# Engineering an antibody Fv against SinR

The target is SinR, an HTH-type transcriptional regulator from Bacillota: MSEFTLIVGKRIRKARKAKNLTLEELAERCGLHPAYIGQLERGVKNASLYTLEKIACALELSLTDLVGNSDIVTETAKTNIPADCRSIICTLPPQSHELVYELLKQIINLER

The starting Fv, with VH and VL each numbered sequentially, is: VH: QVQLQQPGAELVKPGASVKLSCKASGYLDDDDDIHWVKQRPGHGLEWIGEIDPDRGETNYNEKIQKKATLTADKSSSTAFMQLSSLTSEDSAVYYCARSDHYYVLDVWGAGTTVTVSS VL: DILLTQSPAILSVSPGERVSFSCRASQSIDNVLHWYQQRTNGSPRLLIKYASTLASGIPSRFSGSGSGTDFTLSINSVESEDIANYYCQQNYDLPFTFGSGTKLEIK

Computed backbone of the complex, before any changes:
Amino acid sequence: MSEFTLIVGKRIRKARKAKNLTLEELAERCGLHPAYIGQLERGVKNASLYTLEKIACALELSLTDLVGNSDIVTETAKTNIPADCRSIICTLPPQSHELVYELLKQIINLER
Amino acid sequence: QVQLQQPGAELVKPGASVKLSCKASGYLDDDDDIHWVKQRPGHGLEWIGEIDPDRGETNYNEKIQKKATLTADKSSSTAFMQLSSLTSEDSAVYYCARSDHYYVLDVWGAGTTVTVSS
Amino acid sequence: DILLTQSPAILSVSPGERVSFSCRASQSIDNVLHWYQQRTNGSPRLLIKYASTLASGIPSRFSGSGSGTDFTLSINSVESEDIANYYCQQNYDLPFTFGSGTKLEIK
Repeated sequence: MSEFTLIVGKRIRKARKAKNLTLEELAERCGLHPAYIGQLERGVKNASLYTLEKIACALELSLTDLVGNSDIVTETAKTNIPADCRSIICTLPPQSHELVYELLKQIINLER
Repeated sequence: QVQLQQPGAELVKPGASVKLSCKASGYLDDDDDIHWVKQRPGHGLEWIGEIDPDRGETNYNEKIQKKATLTADKSSSTAFMQLSSLTSEDSAVYYCARSDHYYVLDVWGAGTTVTVSS
Repeated sequence: DILLTQSPAILSVSPGERVSFSCRASQSIDNVLHWYQQRTNGSPRLLIKYASTLASGIPSRFSGSGSGTDFTLSINSVESEDIANYYCQQNYDLPFTFGSGTKLEIK
């Protein structure tokens, strides 16, 4: 179990409880199974960036709120690369957003 | 540094209810949960459920749902388990335990021995 | 429910011997398995978390291994204070479950 997975899971749990949502209610918002979200909160499963974005959206958070922190990104300097990436994407036309999404999926496949 | 205090014993009659307490001394983190575990004589350990004492959110073992009701009083740092409609099968030691940062049961109370007899 | 099967029910060993406890899960639980010690008239005590990580204050003669479905707790040189029941427990999925336990006896 990685420290990253545990940190992200705790953020999901804290945000869900702050909104007084049950696992079942969050799962319905995300289109996910409640048991799977429970596993994510306990840090016993990894989630794709796509899954984390769905959860963040359901919790009215940004993806950066779930994954952004120097403690999570141990191999990078104290830069905020996710926030910089968001700023760059926001300057692009909406039709480019799907292309960026597809490029990110290719990067994920290369890391695997 | 967290300790969980439980009363030692409860003697109750069949069909009655009992409310067991678990008082936390020291600081509970806001994402700590209190768990309850049953141990019958000569048997292993059975997870009853958990409660988030700050929010009141509960999860129960569905096989024992409706026997136990978990509550918490944040002002007294005390979690409670009410057991209803007691039978001899409910005679057991009942532990409370805190789940830590890693979601493991790292602090346990001494247990309350519940004896159901007529 | 995830069933945890512990074997054997009783282990009898001499002081100083190495002993191993077996726990098998009914489905893969990755490394999400924890070990507890319970002495006679005592409360359970966390020994090993996440299959192999020693809990705070636990002697280094204890170790854990395994992943997936097969897990092992080991004591490399048994001492008289190790007489107890040993339980495995999973929190991979709800409900959390415990194994039936293995009793350690000293000859």

All structures here are modelled, and their binding effects are predicted rather than measured.

## 1. VH R55P and E57L

According to the prediction, VH R55P with E57L makes the binder far worse at holding the target. In the starting design, the current lead, these CDR-H2 residues meet a basic helical surface: Arg55 packs against target Lys17, and Glu57 forms salt bridges with Arg16 and Lys17. The variant has no reliable pose, but leucine cannot pair with those charges, and proline may distort the loop.

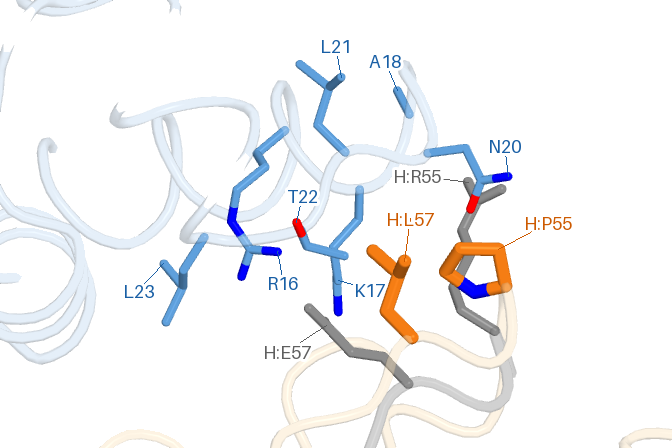
VH R55P and E57L near target Arg16 and Lys17, with old side chains gray, new ones orange and target residues blue. Dashes in these pictures mark polar contacts in a single prediction; the text follows the consensus of the predictions, so the two can differ.

## 2. VH D31E and VL Y92D

Should the binder carry VH D31E and VL Y92D, its predicted affinity falls sharply. In the lead, Asp31 of CDR-H1 pairs with target Lys10 and makes a backbone hydrogen bond to Arg13. Tyr92 of CDR-L3 packs on target Val44 and Lys45 and hydrogen-bonds to Lys45 and, through its backbone, to Gln39 and Arg42. The new pose is uncertain, though losing the ring plausibly matters more than lengthening an acid.

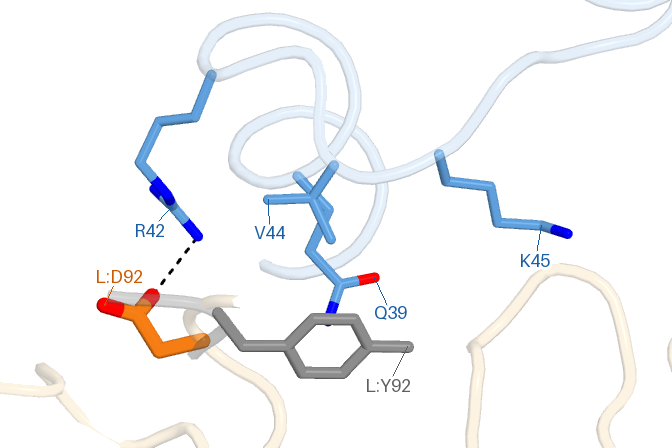
VL Y92D beside target Gln39, Arg42, Val44 and Lys45.

## 3. VL V32L and Y92P

With VL V32L and Y92P, the current lead is expected to remain much the better binder. Val32 of CDR-L1 shares target Val44 with Tyr92. The variant cannot be placed with confidence. Leucine may crowd this spot, while proline lacks both the aromatic ring and a backbone NH.

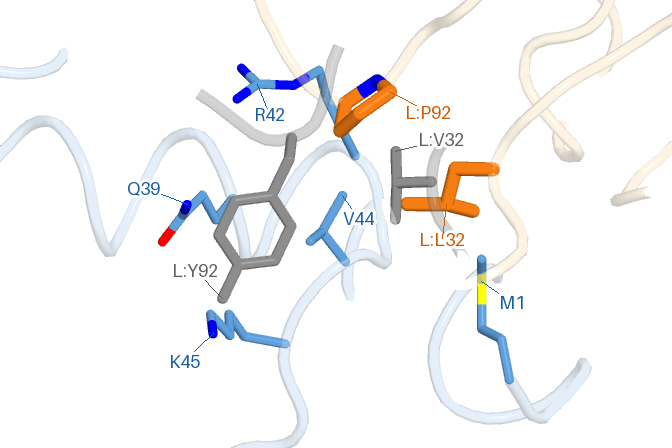
VL V32L and Y92P near target Arg42, Val44 and Lys45.

## 4. VH H101F and Y103D

The prediction is that VH H101F with Y103D weakens the hold on the target. In the lead's CDR-H3, His101 rests on target Lys10, while Tyr103 packs against Leu6, Arg13 and Arg42 and hydrogen-bonds to the Glu41 backbone. No dependable pose emerges. Aspartate complements arginine in charge but is probably too small to replace this packing.

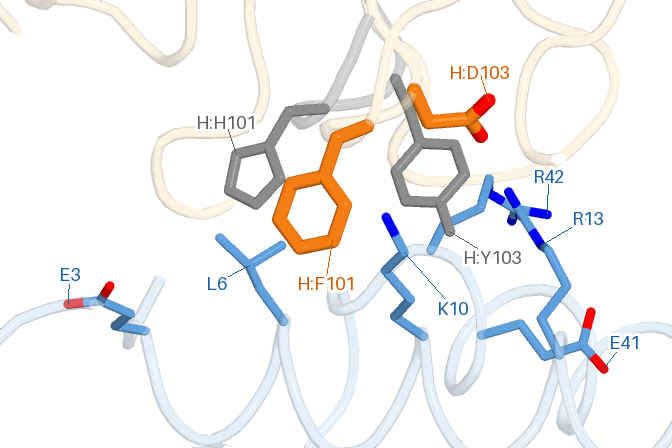
VH H101F and Y103D among target Leu6, Lys10, Arg13, Glu41 and Arg42.

## 5. VH D31L and VL Y92L

Should the binder carry VH D31L and VL Y92L, its computed affinity drops. The pose is again unresolved. Leucine cannot reproduce the salt bridge from Asp31 to target Lys10, and at VL position 92 it keeps nonpolar bulk but gives up the flat ring and hydroxyl. Either loss could be responsible.

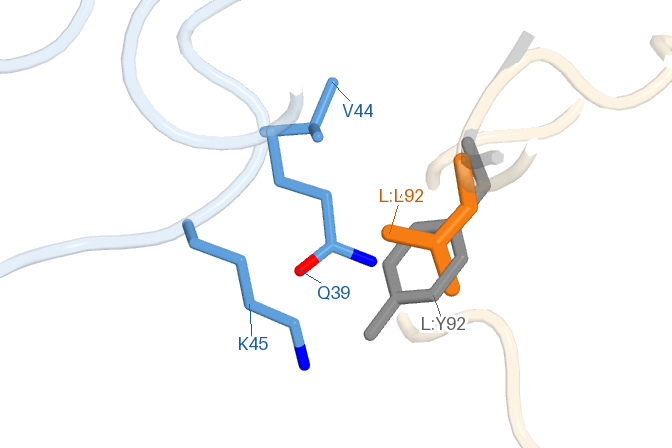
VL Y92L beside target Gln39, Val44 and Lys45.

## 6. VH D52N and Y103W

If VH D52N and Y103W are introduced, the current lead is predicted to be by far the stronger binder. Asp52 of CDR-H2 packs against target Lys17 and forms a salt bridge that neutral asparagine cannot make. Tryptophan enlarges the ring at position 103. Without a trustworthy pose, their effects are hard to separate.

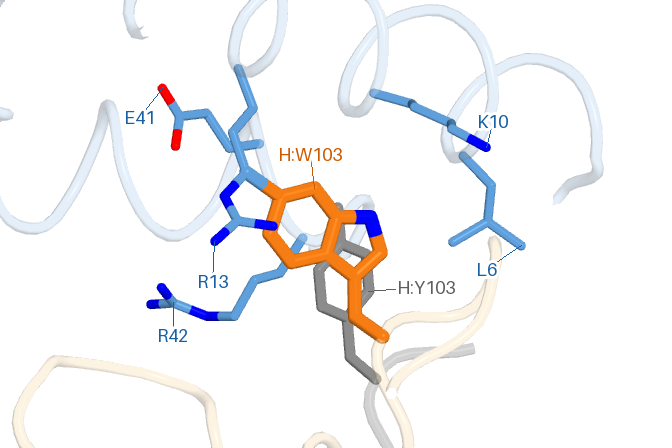
VH Y103W among target Leu6, Lys10, Arg13, Glu41 and Arg42.

## 7. VH Y102F and VL Y92L

According to the prediction, VH Y102F with VL Y92L loosens the binder's grip. Tyr102 of CDR-H3 packs on target Leu6, which phenylalanine could in principle also do. The variant has no well-defined pose, but it shares Y92L with variant 5, casting suspicion on the loss of that ring.

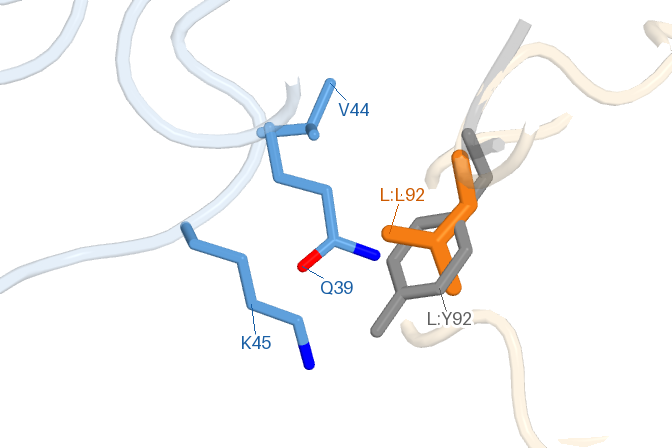
VL Y92L next to target Gln39, Val44 and Lys45.

## 8. VH H101F and Y103W

Should the binder carry VH H101F and Y103W, its predicted affinity rises greatly, and this variant becomes the current lead. Whereas His101 packs only on target Lys10, Phe101 also reaches Leu6 and Ile7. Trp103 gives up Leu6 and the Glu41 hydrogen bond but lies against Lys10, Arg13 and Arg42. Elsewhere in VH, Asp30 gains a salt bridge to target Lys14, and Tyr102 now packs on and hydrogen-bonds to Glu3.

Broad rings suit both aliphatic residues and the long side chains of lysine and arginine, which may explain the gain. Each mutation has already appeared in a poorer variant, so either their earlier partners were harmful or these two work best together.

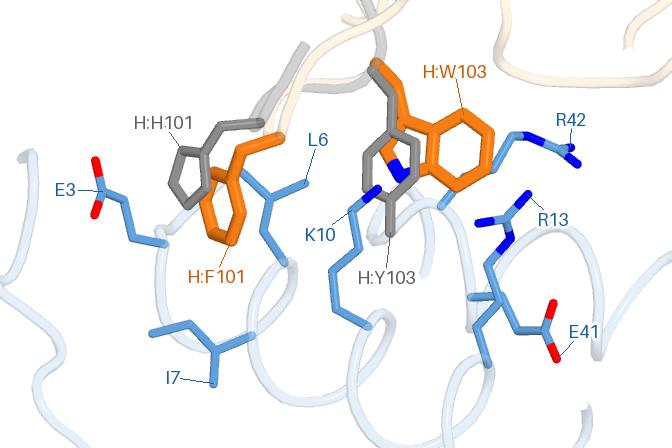
VH H101F and Y103W near target Leu6, Ile7, Lys10, Arg13 and Arg42, with the old binder laid onto the new pose.

## 9. VL D30E, N31L and L94K

With VL D30E, N31L and L94K, the current lead is expected to stay the better binder. Positions 30 and 31 only graze target Val44 and Met1, respectively, before and after. In CDR-L3, Lys94 replaces a marginal leucine contact with a positive charge close to target Arg42, so repulsion is a likely cause.

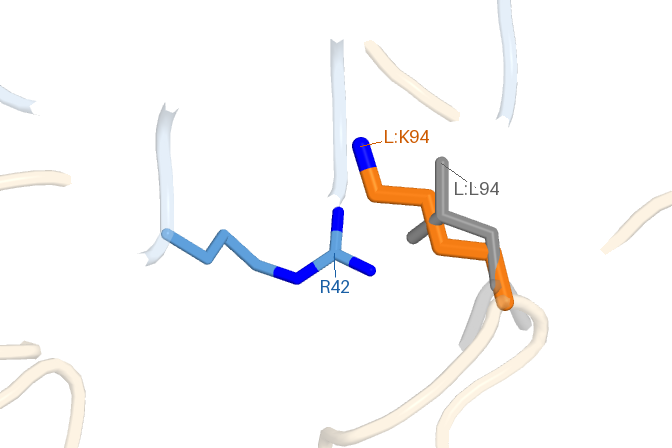
VL L94K beside target Arg42.

## 10. VH F101Y and Y102E

The prediction is that VH F101Y with Y102E makes the binder worse at holding the target. Tyr101 keeps target Leu6 but loses Ile7 and Lys10. Glu102 loses Glu3, which has the same charge, and scarcely reaches Leu6. VH Trp103 also leaves Lys10. VH Asp31 regains its salt bridge to that lysine, apparently too little to offset the lost packing.

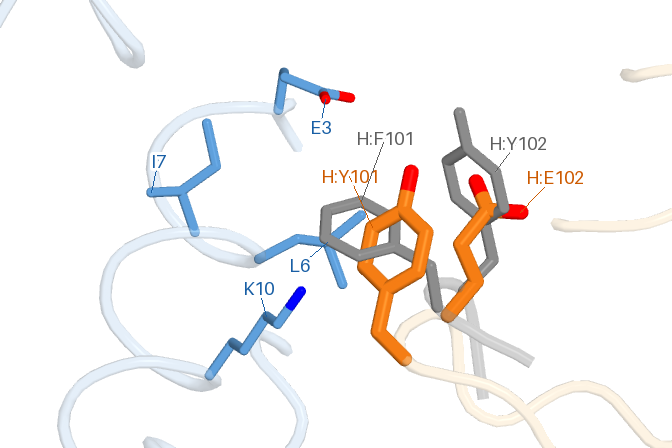
VH F101Y and Y102E near target Glu3, Leu6, Ile7 and Lys10.

## 11. VH R55K and VL N31D

Should the binder carry VH R55K and VL N31D, its computed affinity rises, and both mutations pass into the current lead. Lys55 packs on target Lys17 as arginine does. VL Asp31 turns a glancing contact with target Met1 into a hydrogen bond to its backbone. That bond is the visible gain, although neither mutation is tested alone.

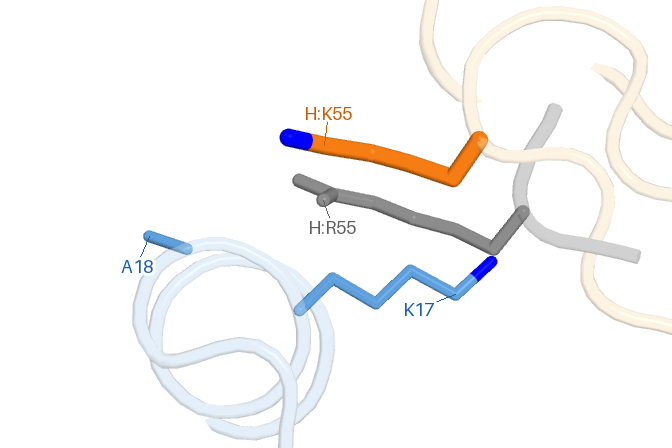
VH R55K beside target Lys17 and Ala18.

## 12. VH D33S and VL D31S

If VH D33S and VL D31S are introduced, the current lead is predicted to bind better than the variant. In CDR-H1, Ser33 only brushes target Arg13, where aspartate forms a salt bridge, and VL Ser31 loses the bond to Met1. A new hydrogen bond from VL Asp93 to target Gln39 seems not to compensate.

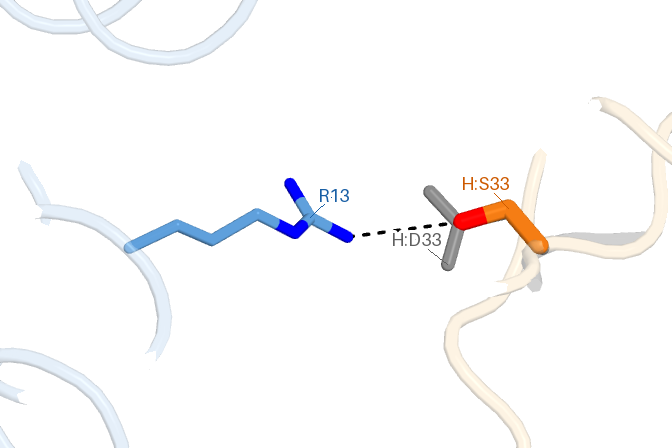
VH D33S beside target Arg13.

## 13. VH D31N and Y102F

According to the prediction, VH D31N with Y102F greatly weakens binding. Position 31 is now peripheral, grazing target Lys10 and Arg13 as either residue. Phe102 packs on Met1 and Leu6 but, lacking the hydroxyl, loses Glu3. VL Asp93 again gains a hydrogen bond to Gln39. The missing hydroxyl and the reduced negative charge may both matter, though the contacts do not fully explain so large a drop.

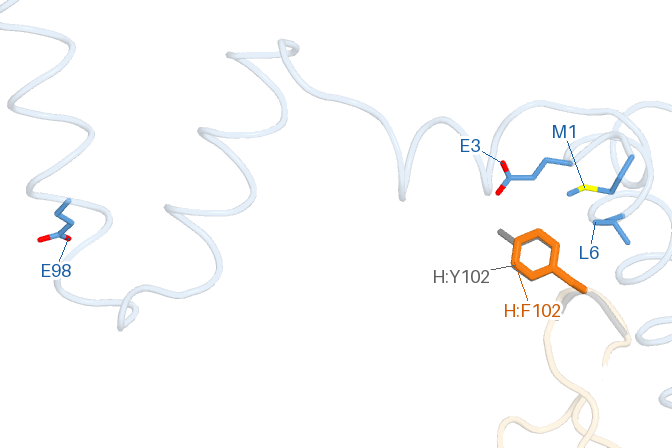
VH Y102F near target Met1, Glu3 and Leu6.

## 14. VH D29Y with VL Y92Q and F96E

Should the binder carry VH D29Y with VL Y92Q and F96E, its predicted affinity falls steeply. Position 29 has no stable target contact in either form. Gln92 keeps target Val44 and the backbone bond to Arg42 but loses Gln39 and Lys45. In CDR-L3, Phe96 packs against Arg42, whereas Glu96 fails to engage it despite the opposite charge. This region appears to prefer rings.

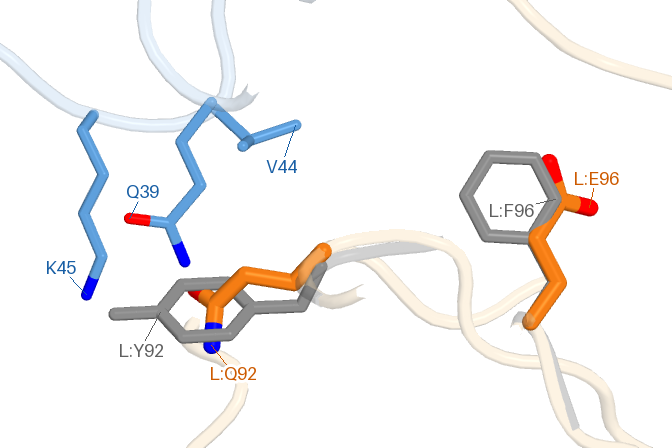
VL Y92Q and F96E with target Gln39, Val44 and Lys45, the old binder laid onto the new pose.

## 15. VH D30E and V104T with VL Y50W

With VH D30E and V104T and VL Y50W, the current lead is expected to be outperformed, and the variant replaces it. Asp30 no longer holds target Lys14 steadily, but the longer Glu30 forms the salt bridge. In CDR-L2, Trp50 extends tyrosine's packing on target Met1 to Leu6 and Val44. Position 104 makes no lasting contact either way. Greater reach at VH 30 and VL 50 plausibly accounts for the improvement.

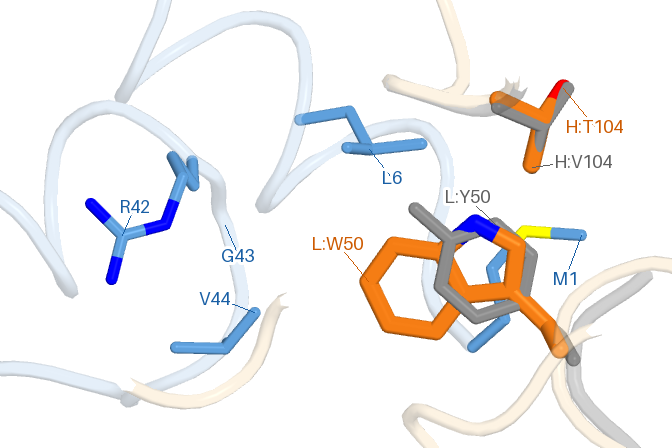
VL Y50W and VH V104T with target Met1, Leu6, Arg42 and Val44.

## 16. VH D52N and VL D93N

The prediction is that VH D52N with VL D93N leaves the binder far worse at holding the target, and no reliable pose results. In the lead, Asp93 lies only loosely against target Gln39 and Arg42, whereas Asp52 pairs with Lys17. Variant 6 shares D52N and also fares much worse, suggesting that this salt bridge matters.

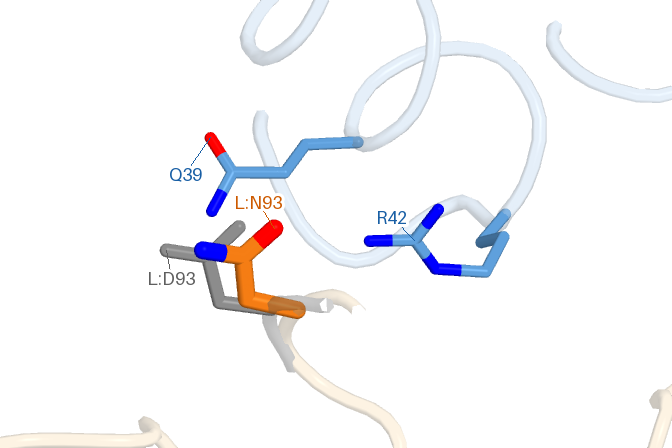
VL D93N near target Gln39 and Arg42, with the variant laid onto the earlier design's pose.

## The resulting design

Variant 15 is the best overall, with a confidently modelled interface and far better predicted binding than the starting Fv. It carries VH D30E, R55K, H101F, Y103W and V104T, and VL N31D and Y50W.

Its sequence is: VH: QVQLQQPGAELVKPGASVKLSCKASGYLDEDDDIHWVKQRPGHGLEWIGEIDPDKGETNYNEKIQKKATLTADKSSSTAFMQLSSLTSEDSAVYYCARSDFYWTLDVWGAGTTVTVSS VL: DILLTQSPAILSVSPGERVSFSCRASQSIDDVLHWYQQRTNGSPRLLIKWASTLASGIPSRFSGSGSGTDFTLSINSVESEDIANYYCQQNYDLPFTFGSGTKLEIK

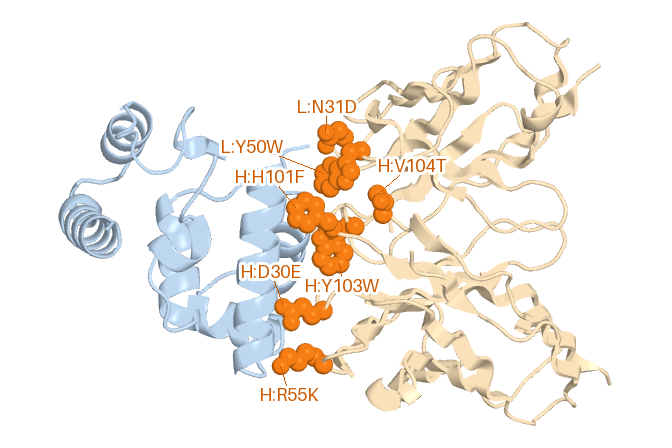
The final complex, with the target pale blue, the binder pale orange and side chains that differ from the start as orange spheres.

## What SinR asks of a binder

The predictions favor acids facing the target's basic helix: VH Glu30 for Lys14, Asp33 for Arg13, Asp52 for Lys17, and Glu57 for Arg16 and Lys17.

They also favor aromatic packing. VH Phe101 covers target Leu6, Ile7 and Lys10, and Trp103 lies against Lys10, Arg13 and Arg42. VL Trp50 spans Met1, Leu6 and Val44, Tyr92 covers Val44 and Lys45, and Phe96 meets Arg42. Hydrogen bonds from VH Tyr102 to Glu3, VL Asp31 to the Met1 backbone, and the VL 91 and 92 backbone to Arg42 complete the fit.

The predictions disfavor neutralizing the paired acids, placing a positive charge beside Arg42, removing the Tyr102 hydroxyl, and exchanging interface rings for non-aromatic side chains, even acids near arginine. Because every variant combines mutations, these preferences for individual positions remain inferences.